Q: What is the target?

A: A bacterial sulfur relay protein of the TusE/DsrC/DsvC family, with a binding site made of helices and loops. All structures and binding outcomes here are computational predictions from modelled interfaces, not measurements.

Q: The target sequence is MANLGGKEVEVNEGGYVMHPEDWDKAVAGDLAKELGINLTDAHWKVVDYLREQHGQGIEMSIRKLGKSGIVDIKTLYELFPGGPLKYAAKIAGLHRPTSCV

The starting antibody Fv is VH: QVQLVESGGGVVKPGGSLRVSCVVSGFPFKIYWMHWVRQAPGKGLEWVSSISQSSTTINYAESVKGRFTISRDNAKNSLYLQMNSLRAEDTAVYYCARLGPLKPDKKQSDPWGQGTLVTVSS VL: QAVVTQPPSVSGAPGQRVIISCTGSGSSMGEDYNVHWYQQLPGTAPKLLIYGNNYRASGVPDRFSGSKSGTSASLAITGLQAEDEADYYCQSLDDSGYTVFGGGTKLTVL

In silico complex, binder last:
Amino acid sequence: MANLGGKEVEVNEGGYVMHPEDWDKAVAGDLAKELGINLTDAHWKVVDYLREQHGQGIEMSIRKLGKSGIVDIKTLYELFPGGPLKYAAKIAGLHRPTSCV
Amino acid sequence: QVQLVESGGGVVKPGGSLRVSCVVSGFPFKIYWMHWVRQAPGKGLEWVSSISQSSTTINYAESVKGRFTISRDNAKNSLYLQMNSLRAEDTAVYYCARLGPLKPDKKQSDPWGQGTLVTVSS
Amino acid sequence: QAVVTQPPSVSGAPGQRVIISCTGSGSSMGEDYNVHWYQQLPGTAPKLLIYGNNYRASGVPDRFSGSKSGTSASLAITGLQAEDEADYYCQSLDDSGYTVFGGGTKLTVL
């Protein structure tokens, strides 16, 4: 359990939220702080896209994110340095991506 | 326990309107896309419409575009389909469904209801 | 445009193995999209059988298995039983993210 967004949230050993229904924007803010990331509108577009895709049952993919039109790959690396997909997924309250990027 | 309960089906004349509803329990409705899928008598499953969790993305099958409107109310765990300008070929059982990956830790398979029958007949 | 093709019927004797294929054409069942399988017993609503290409839904016996390679997917049923007689549907997405069902396969147990 971790205190995120002013409430107890179950996380795994990697700090990923176990139950996506426990997520809200306050939880996302605290996860971003842990990663040293200040959330801007551009970050929120990526986070919202990932949550929408997850709700549709689509696996997270940097290739699909780059084709989405919401962000290009270069900008994605600038927004989430060192882990564009994994940090975005973590802040979005989703599981660790199967890809290593 | 997961339950999806469709309602609102009935008999209408061609050109008529009908609204079907689905009430969901047993899973976190608000984080998933929801779908309407129909099955005409003796036929296969046909996707009708989909709606994202915040209603910002809505898709329709070409056969219903312009006539049907999907909507949802996350506070009520409810999904709706407004059907206008109904045609005989819209006669089917209408199911609401989640479609997509399930969390295995719930150990429940699901989540199709029994459907609601819409008959378009003169 | 987006088409997912299943054989209209397959049959097998009790105890045998059957395979039901599901093949996407056009823009359907690309590498990014999972395939799900539904069983529909006569007179009932569909029931999730396999999700995410190869995971069994809760309560589904080990004799049901799924696989996907490229734009083709398969449902395998081993140790065929009379109760397996049903219609089987695969479902995936096209490149636009629209839902696509196969036409269904009627399994007859001889």

Which residues form the site?

A: P20, E21, R51, E52, H54, G55, Q56 and K64 in helices, and G57, I58, E59 and H95 in loops. Numbering is sequential along each chain. Antibody residues are marked VH or VL, and unmarked ones are the target's.

Q: What does VH Y32->N / VH K103->R / VL G97->L do?

A: It makes binding much less likely, by the model. VH Y32 in CDR-H1 lay against G55, and VH K103 in CDR-H3 hydrogen-bonded to the M18 backbone; neither replacement holds a contact. In CDR-L3, VL L97 meets Y49 and E52 instead of making glycine's backbone bond to Q56, and the pose moves.

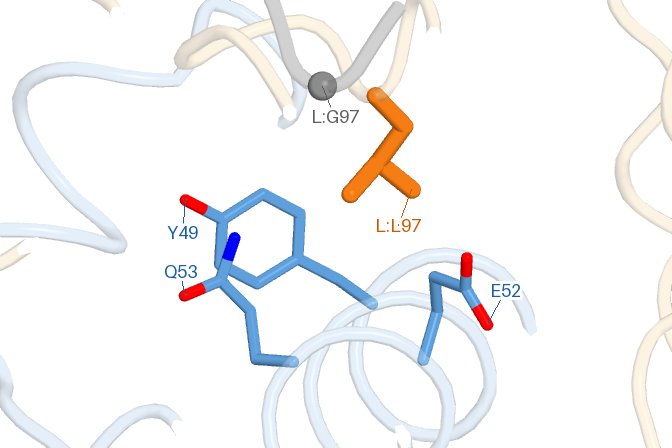
VL G97->L near target Y49, E52 and Q53, with the old side chain gray, the new one orange and the target's residues blue. Throughout, dashed lines are the polar contacts of just the one model drawn; the description keeps to bonds found in a majority of the models.

Q: And VH I31->E / VH K103->R / VL E31->M?

A: The model rates this far less likely to bind than the running best, the starting design. VH E31 keeps isoleucine's contacts with P20 and E21 and adds a salt bridge to R51. VH R103 reaches V17, M18 and H95, and VL M31 rests on R63. Yet VH W33 loses its backbone bond to G55, which may outweigh these gains.

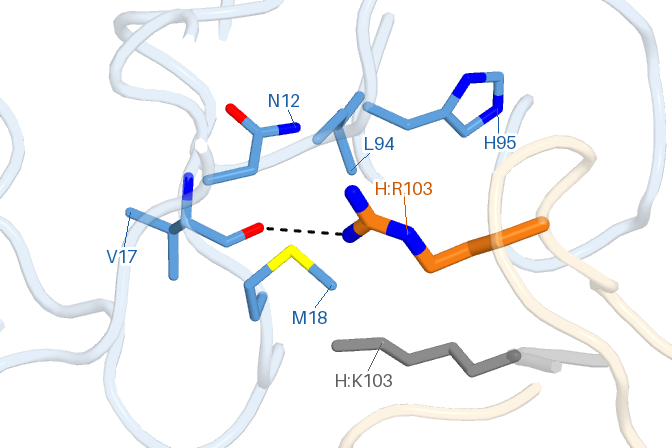
VH K103->R near target V17, M18 and H95.

Q: What about VH K30->Y / VH T56->N?

A: Predicted binding becomes much less likely. VH T56 in CDR-H2 hydrogen-bonded to E52, which asparagine only grazes. VH position 30 trades a faint contact with E21 for one with W23. The antibody repositions, gaining some bonds but losing the one between VH W33 and G55.

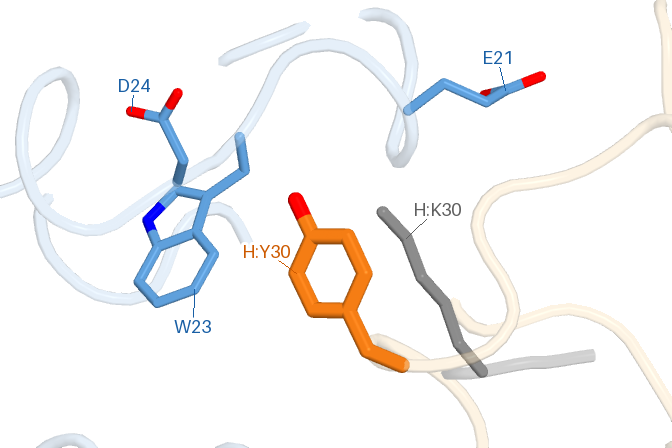
VH K30->Y near target E21, W23 and D24.

Q: How does VH W33->N / VH T56->Y / VH D105->N fare?

A: It is far less likely to bind, by the model, which finds no reliable pose. VH W33 covered E52, G55 and Q56, a surface that small, polar asparagine probably cannot fill. VH T56 also bonded to E52, so the blame may be shared; VH D105 had no lasting contact.

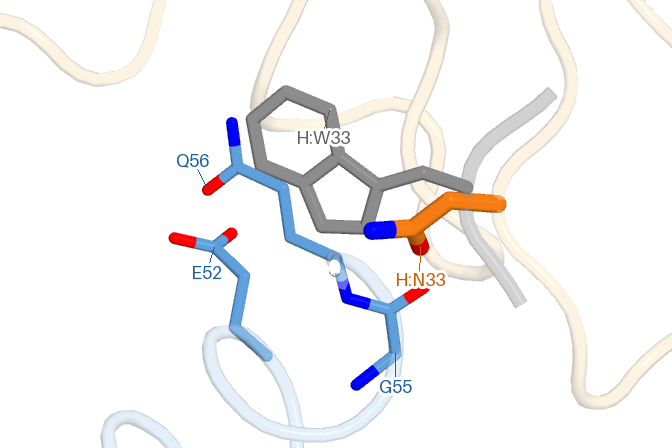
VH W33->N laid onto the earlier pose, near target E52, G55 and Q56.

Q: And VH P28->Y / VL D32->E?

A: The modelled chance of binding falls sharply. In CDR-L1, the longer glutamate keeps its charge and K64 contact, but aspartate's salt bridge to R63 gives way to a backbone bond with E59. VH Y28 meets E21 as proline did, while VH I31 loses that contact.

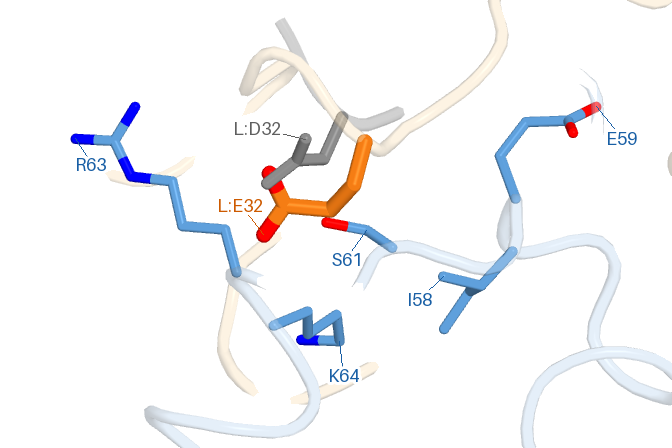
VL D32->E near target E59, R63 and K64.

Q: What happens with VH I31->V / VH S52->L / VH L99->I?

A: Binding is much less likely by the model, with no dependable pose. VH I31 lay on P20 and E21, VH S52 lay on E52, and VH L99 had no stable contact. Leucine might suit the acidic E52 poorly, but no mutation is isolated.

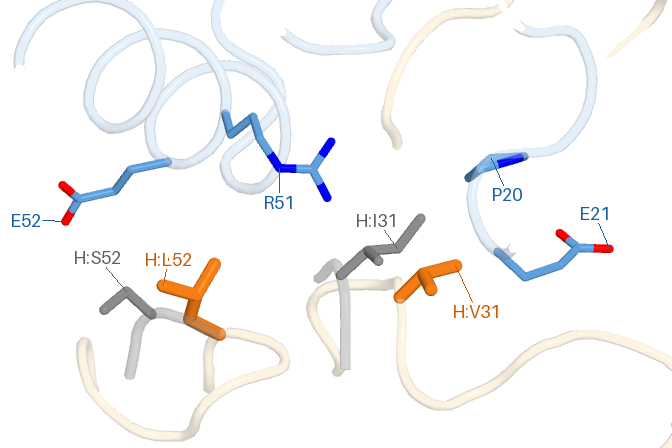
VH I31->V / VH S52->L near target P20, E21, R51 and E52.

Q: And VH K103->Y / VL N34->K?

A: This variant is less likely to bind, by the model. VH Y103 gives up the M18 bond to lie against H54 and H95. VL K34 turns a marginal contact with E59 into a salt bridge. Both look chemically reasonable, so the contacts leave the decline unexplained.

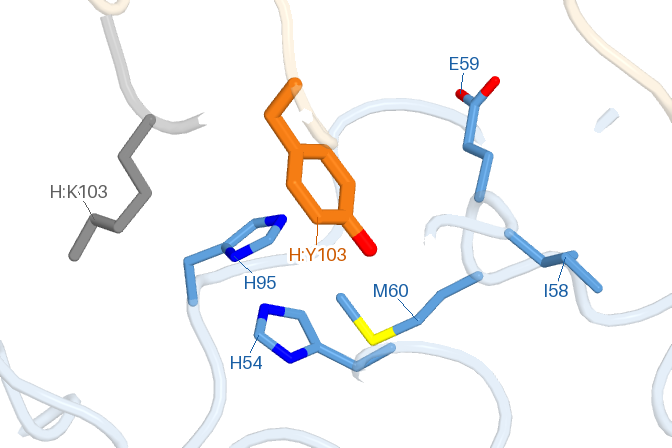
VH K103->Y near target H54, E59 and H95.

Q: What of VH K103->R / VH K106->D?

A: The model makes binding far less likely. Arginine moves from M18 to V17 and H95, while VH position 106 holds no contact either way. CDR-H3 touches more of the target, but VH W33 loses its G55 bond, VH S52 leaves E52, and VH Q53 releases the R51 backbone.

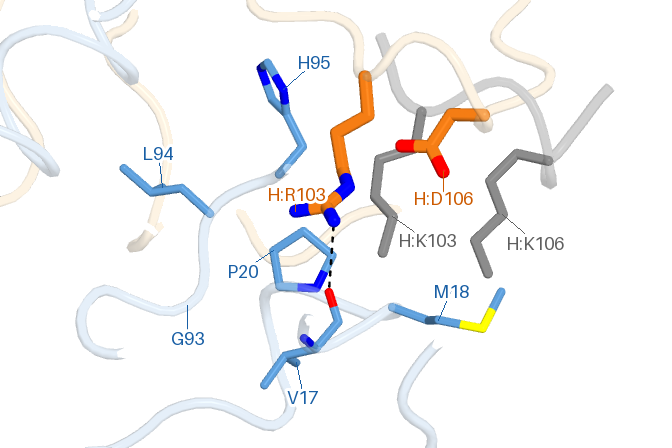
VH K103->R / VH K106->D near target V17, M18 and H95.

Q: And VH Y32->V / VH W33->S?

A: It is predicted to be much less likely to bind, and no trustworthy pose emerges. Both aromatic rings lay against G55. Glycine leaves the helix backbone exposed, and broad rings plausibly cover it better than small side chains.

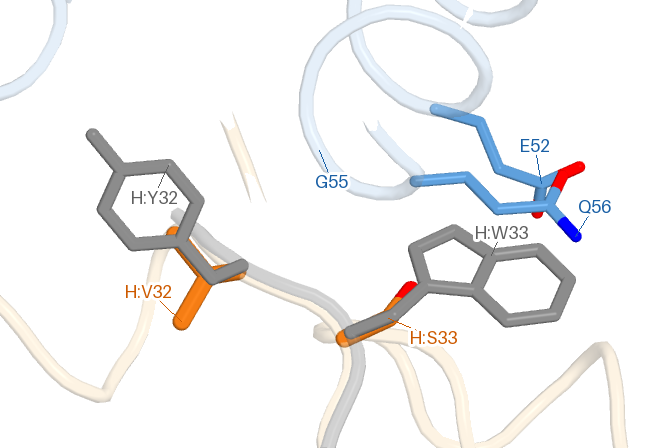
VH Y32->V / VH W33->S laid onto the earlier pose, near target E52, G55 and Q56.

Q: How about VH K30->S / VH K103->R?

A: Binding looks far less likely to the model. Serine drops lysine's slight contact with E21, and arginine again reaches V17, M18 and H95. Meanwhile VH S52, VH Q53 and VH T56 lose their hold on R51 and E52, possibly the greater cost.

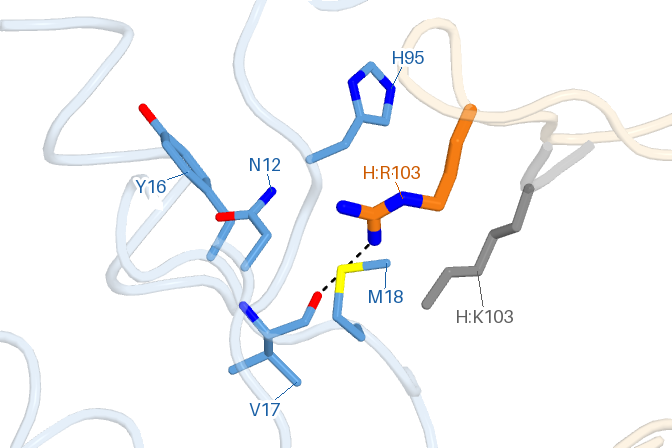
VH K103->R near target V17, M18 and H95.

Q: And VH S52->G / VH D105->Y / VL L93->S?

A: The predicted likelihood of binding drops steeply. VH Y105 gains contacts with P20 and H54, but glycine hardly reaches E52, and serine loses leucine's hydrophobic contact with I58. VL Y33 also leaves I58, and the bonds from VH T56 to E52 and VL G97 to Q56 disappear.

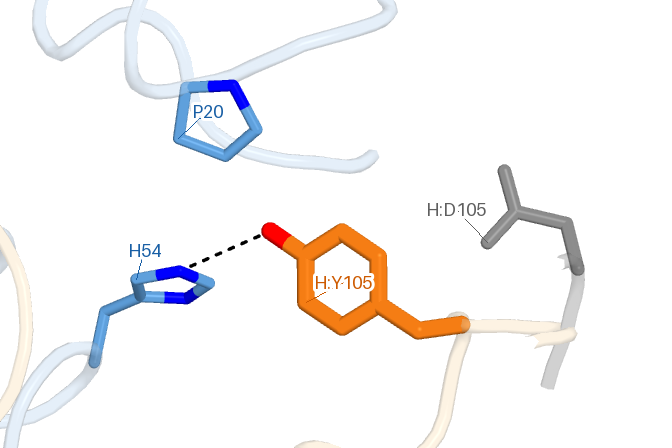
VH D105->Y near target P20 and H54.

Q: What does VH P28->Y / VH I31->S give?

A: A variant much less likely to bind, by the model. Tyrosine spans P20 and E21, but serine only brushes P20 where isoleucine covered both. The ring apparently does not make up for that, or brings a cost of its own.

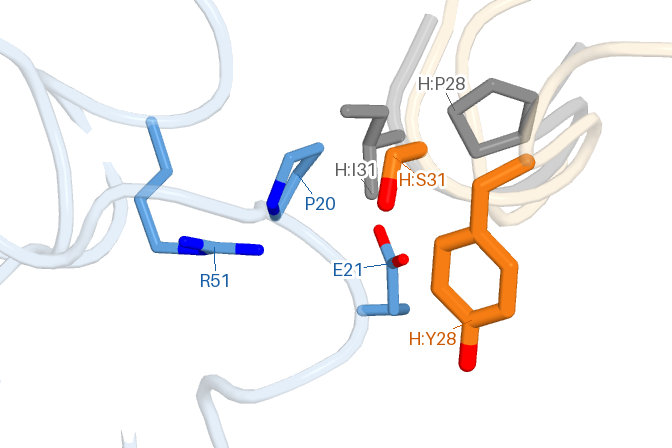
VH P28->Y / VH I31->S near target P20, E21 and R51.

Q: And VH W33->K / VL D32->Y / VL G97->L?

A: The model finds binding far less likely and settles on no pose. The mutations remove the ring over E52, G55 and Q56, the charge paired with R63, and the glycine bonded to Q56. Any of these losses could matter.

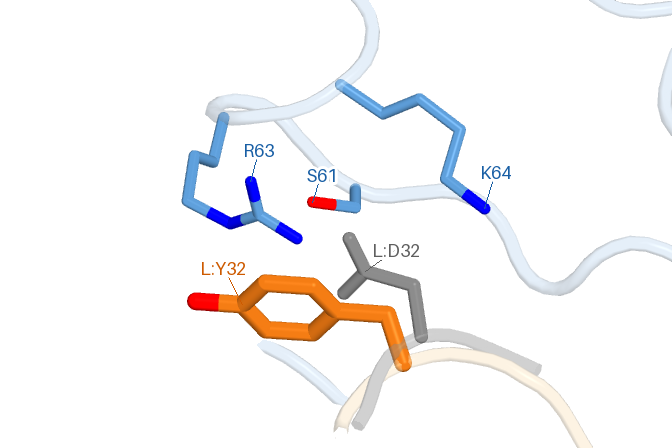
VL D32->Y laid onto the earlier pose, near target S61, R63 and K64.

Q: What about VH P101->F / VH K103->R / VL M29->I?

A: It is more likely to bind, by the model, and becomes the running best, carrying all three mutations forward. The contacts do not say why. VH F101 skims G57 as proline did, VH R103 leaves M18 and just reaches E59 and T98, and VL position 29 still holds no contact. Arginine also appeared in losing variants, so its surroundings may matter.

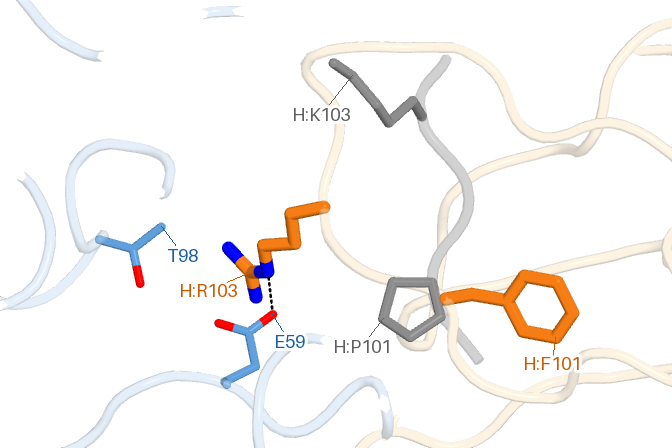
VH P101->F / VH K103->R near target E59 and T98.

Q: And VH I31->R / VH S52->Y / VH R103->S?

A: Against the new running best, predicted binding is much less likely. VH R31 bonds to the E21 and W23 backbones, VH Y52 bonds to D48, and VH S103 meets P20. But the pose changes, costing VH Y32 its G55 contact, VH W33 its G55 bond and VH Q53 its R51 bond.

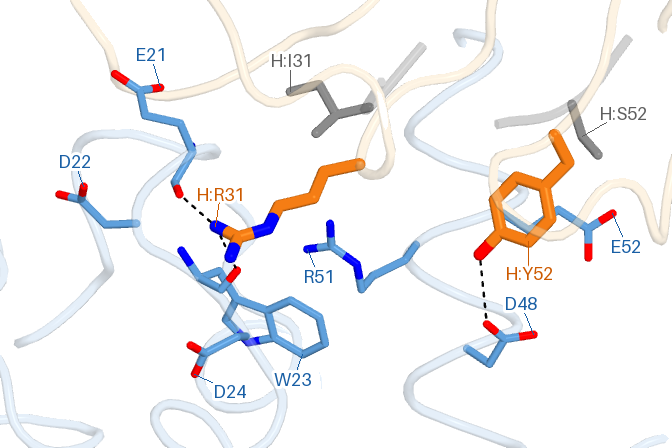
VH I31->R / VH S52->Y near target E21, W23, D48 and E52.

Q: How does VH P104->Y / VH D110->T do?

A: The model judges it more likely to bind, and both mutations join the running best. Where proline had no lasting contact, tyrosine lies against H95 and hydrogen-bonds to it, a natural pairing of polar rings. VH R103 gains a backbone bond to E59. VH position 110 stays without contact, though it could contribute indirectly.

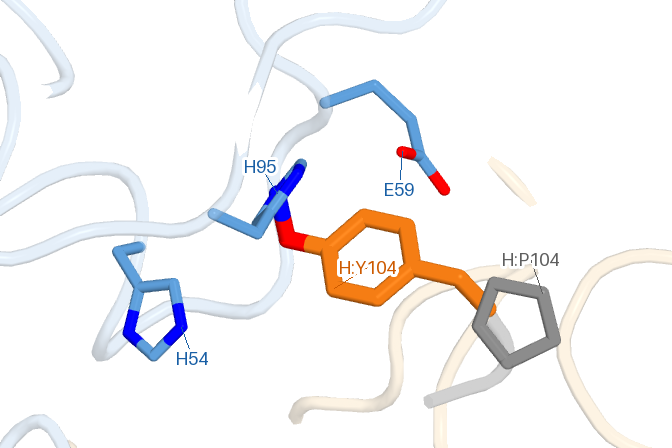
VH P104->Y near target H54, E59 and H95.

Q: And VH S52->R / VH F101->H?

A: Binding becomes far less likely, by the model. Arginine still lies against E52 but forms no salt bridge, and VH T56 and VH T57 both lose their bonds to it, perhaps through crowding. Histidine, like phenylalanine, only skims G57.

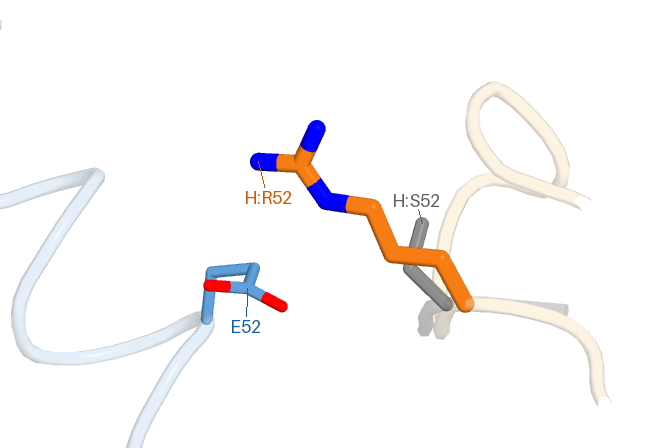
VH S52->R near target E52.

Q: Which design is best overall?

A: The one with VH P101->F / VH K103->R / VH P104->Y / VH D110->T / VL M29->I. It is predicted to be much more likely to bind than the start, with a confidently modelled interface.

Its sequence is VH: QVQLVESGGGVVKPGGSLRVSCVVSGFPFKIYWMHWVRQAPGKGLEWVSSISQSSTTINYAESVKGRFTISRDNAKNSLYLQMNSLRAEDTAVYYCARLGFLRYDKKQSTPWGQGTLVTVSS VL: QAVVTQPPSVSGAPGQRVIISCTGSGSSIGEDYNVHWYQQLPGTAPKLLIYGNNYRASGVPDRFSGSKSGTSASLAITGLQAEDEADYYCQSLDDSGYTVFGGGTKLTVL

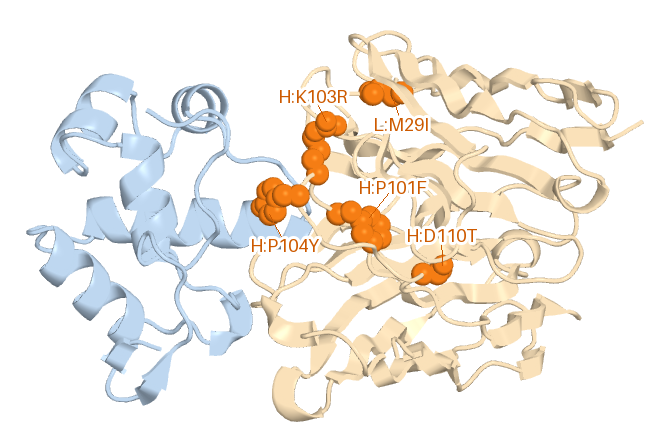
The final complex, target pale blue and antibody pale orange, with side chains that differ from the start as orange spheres.

Q: What does this target want from a binder?

A: The predictions favor aromatic VH Y32 and VH W33 over G55, with a small VH S52 and the hydroxyls of VH T56 and VH T57 around E52. VH Q53 bonds to the R51 backbone and VL G97 to Q56. Hydrophobic bulk suits VH I31 on P20 and E21, and VL Y33 and VL L93 on I58, while VL D32 holds K64. In CDR-H3, the favored arrangement has VH L102 across H54 and G57 to E59, VH R103 at E59, and a hydrogen-bonding ring, VH Y104, at H95.

Mutations came in groups, so single-residue lessons are inferences. Still, the predictions argue against replacing VH W33, enlarging VH S52, or gaining outlying contacts at the expense of the hold on R51, E52 and G55.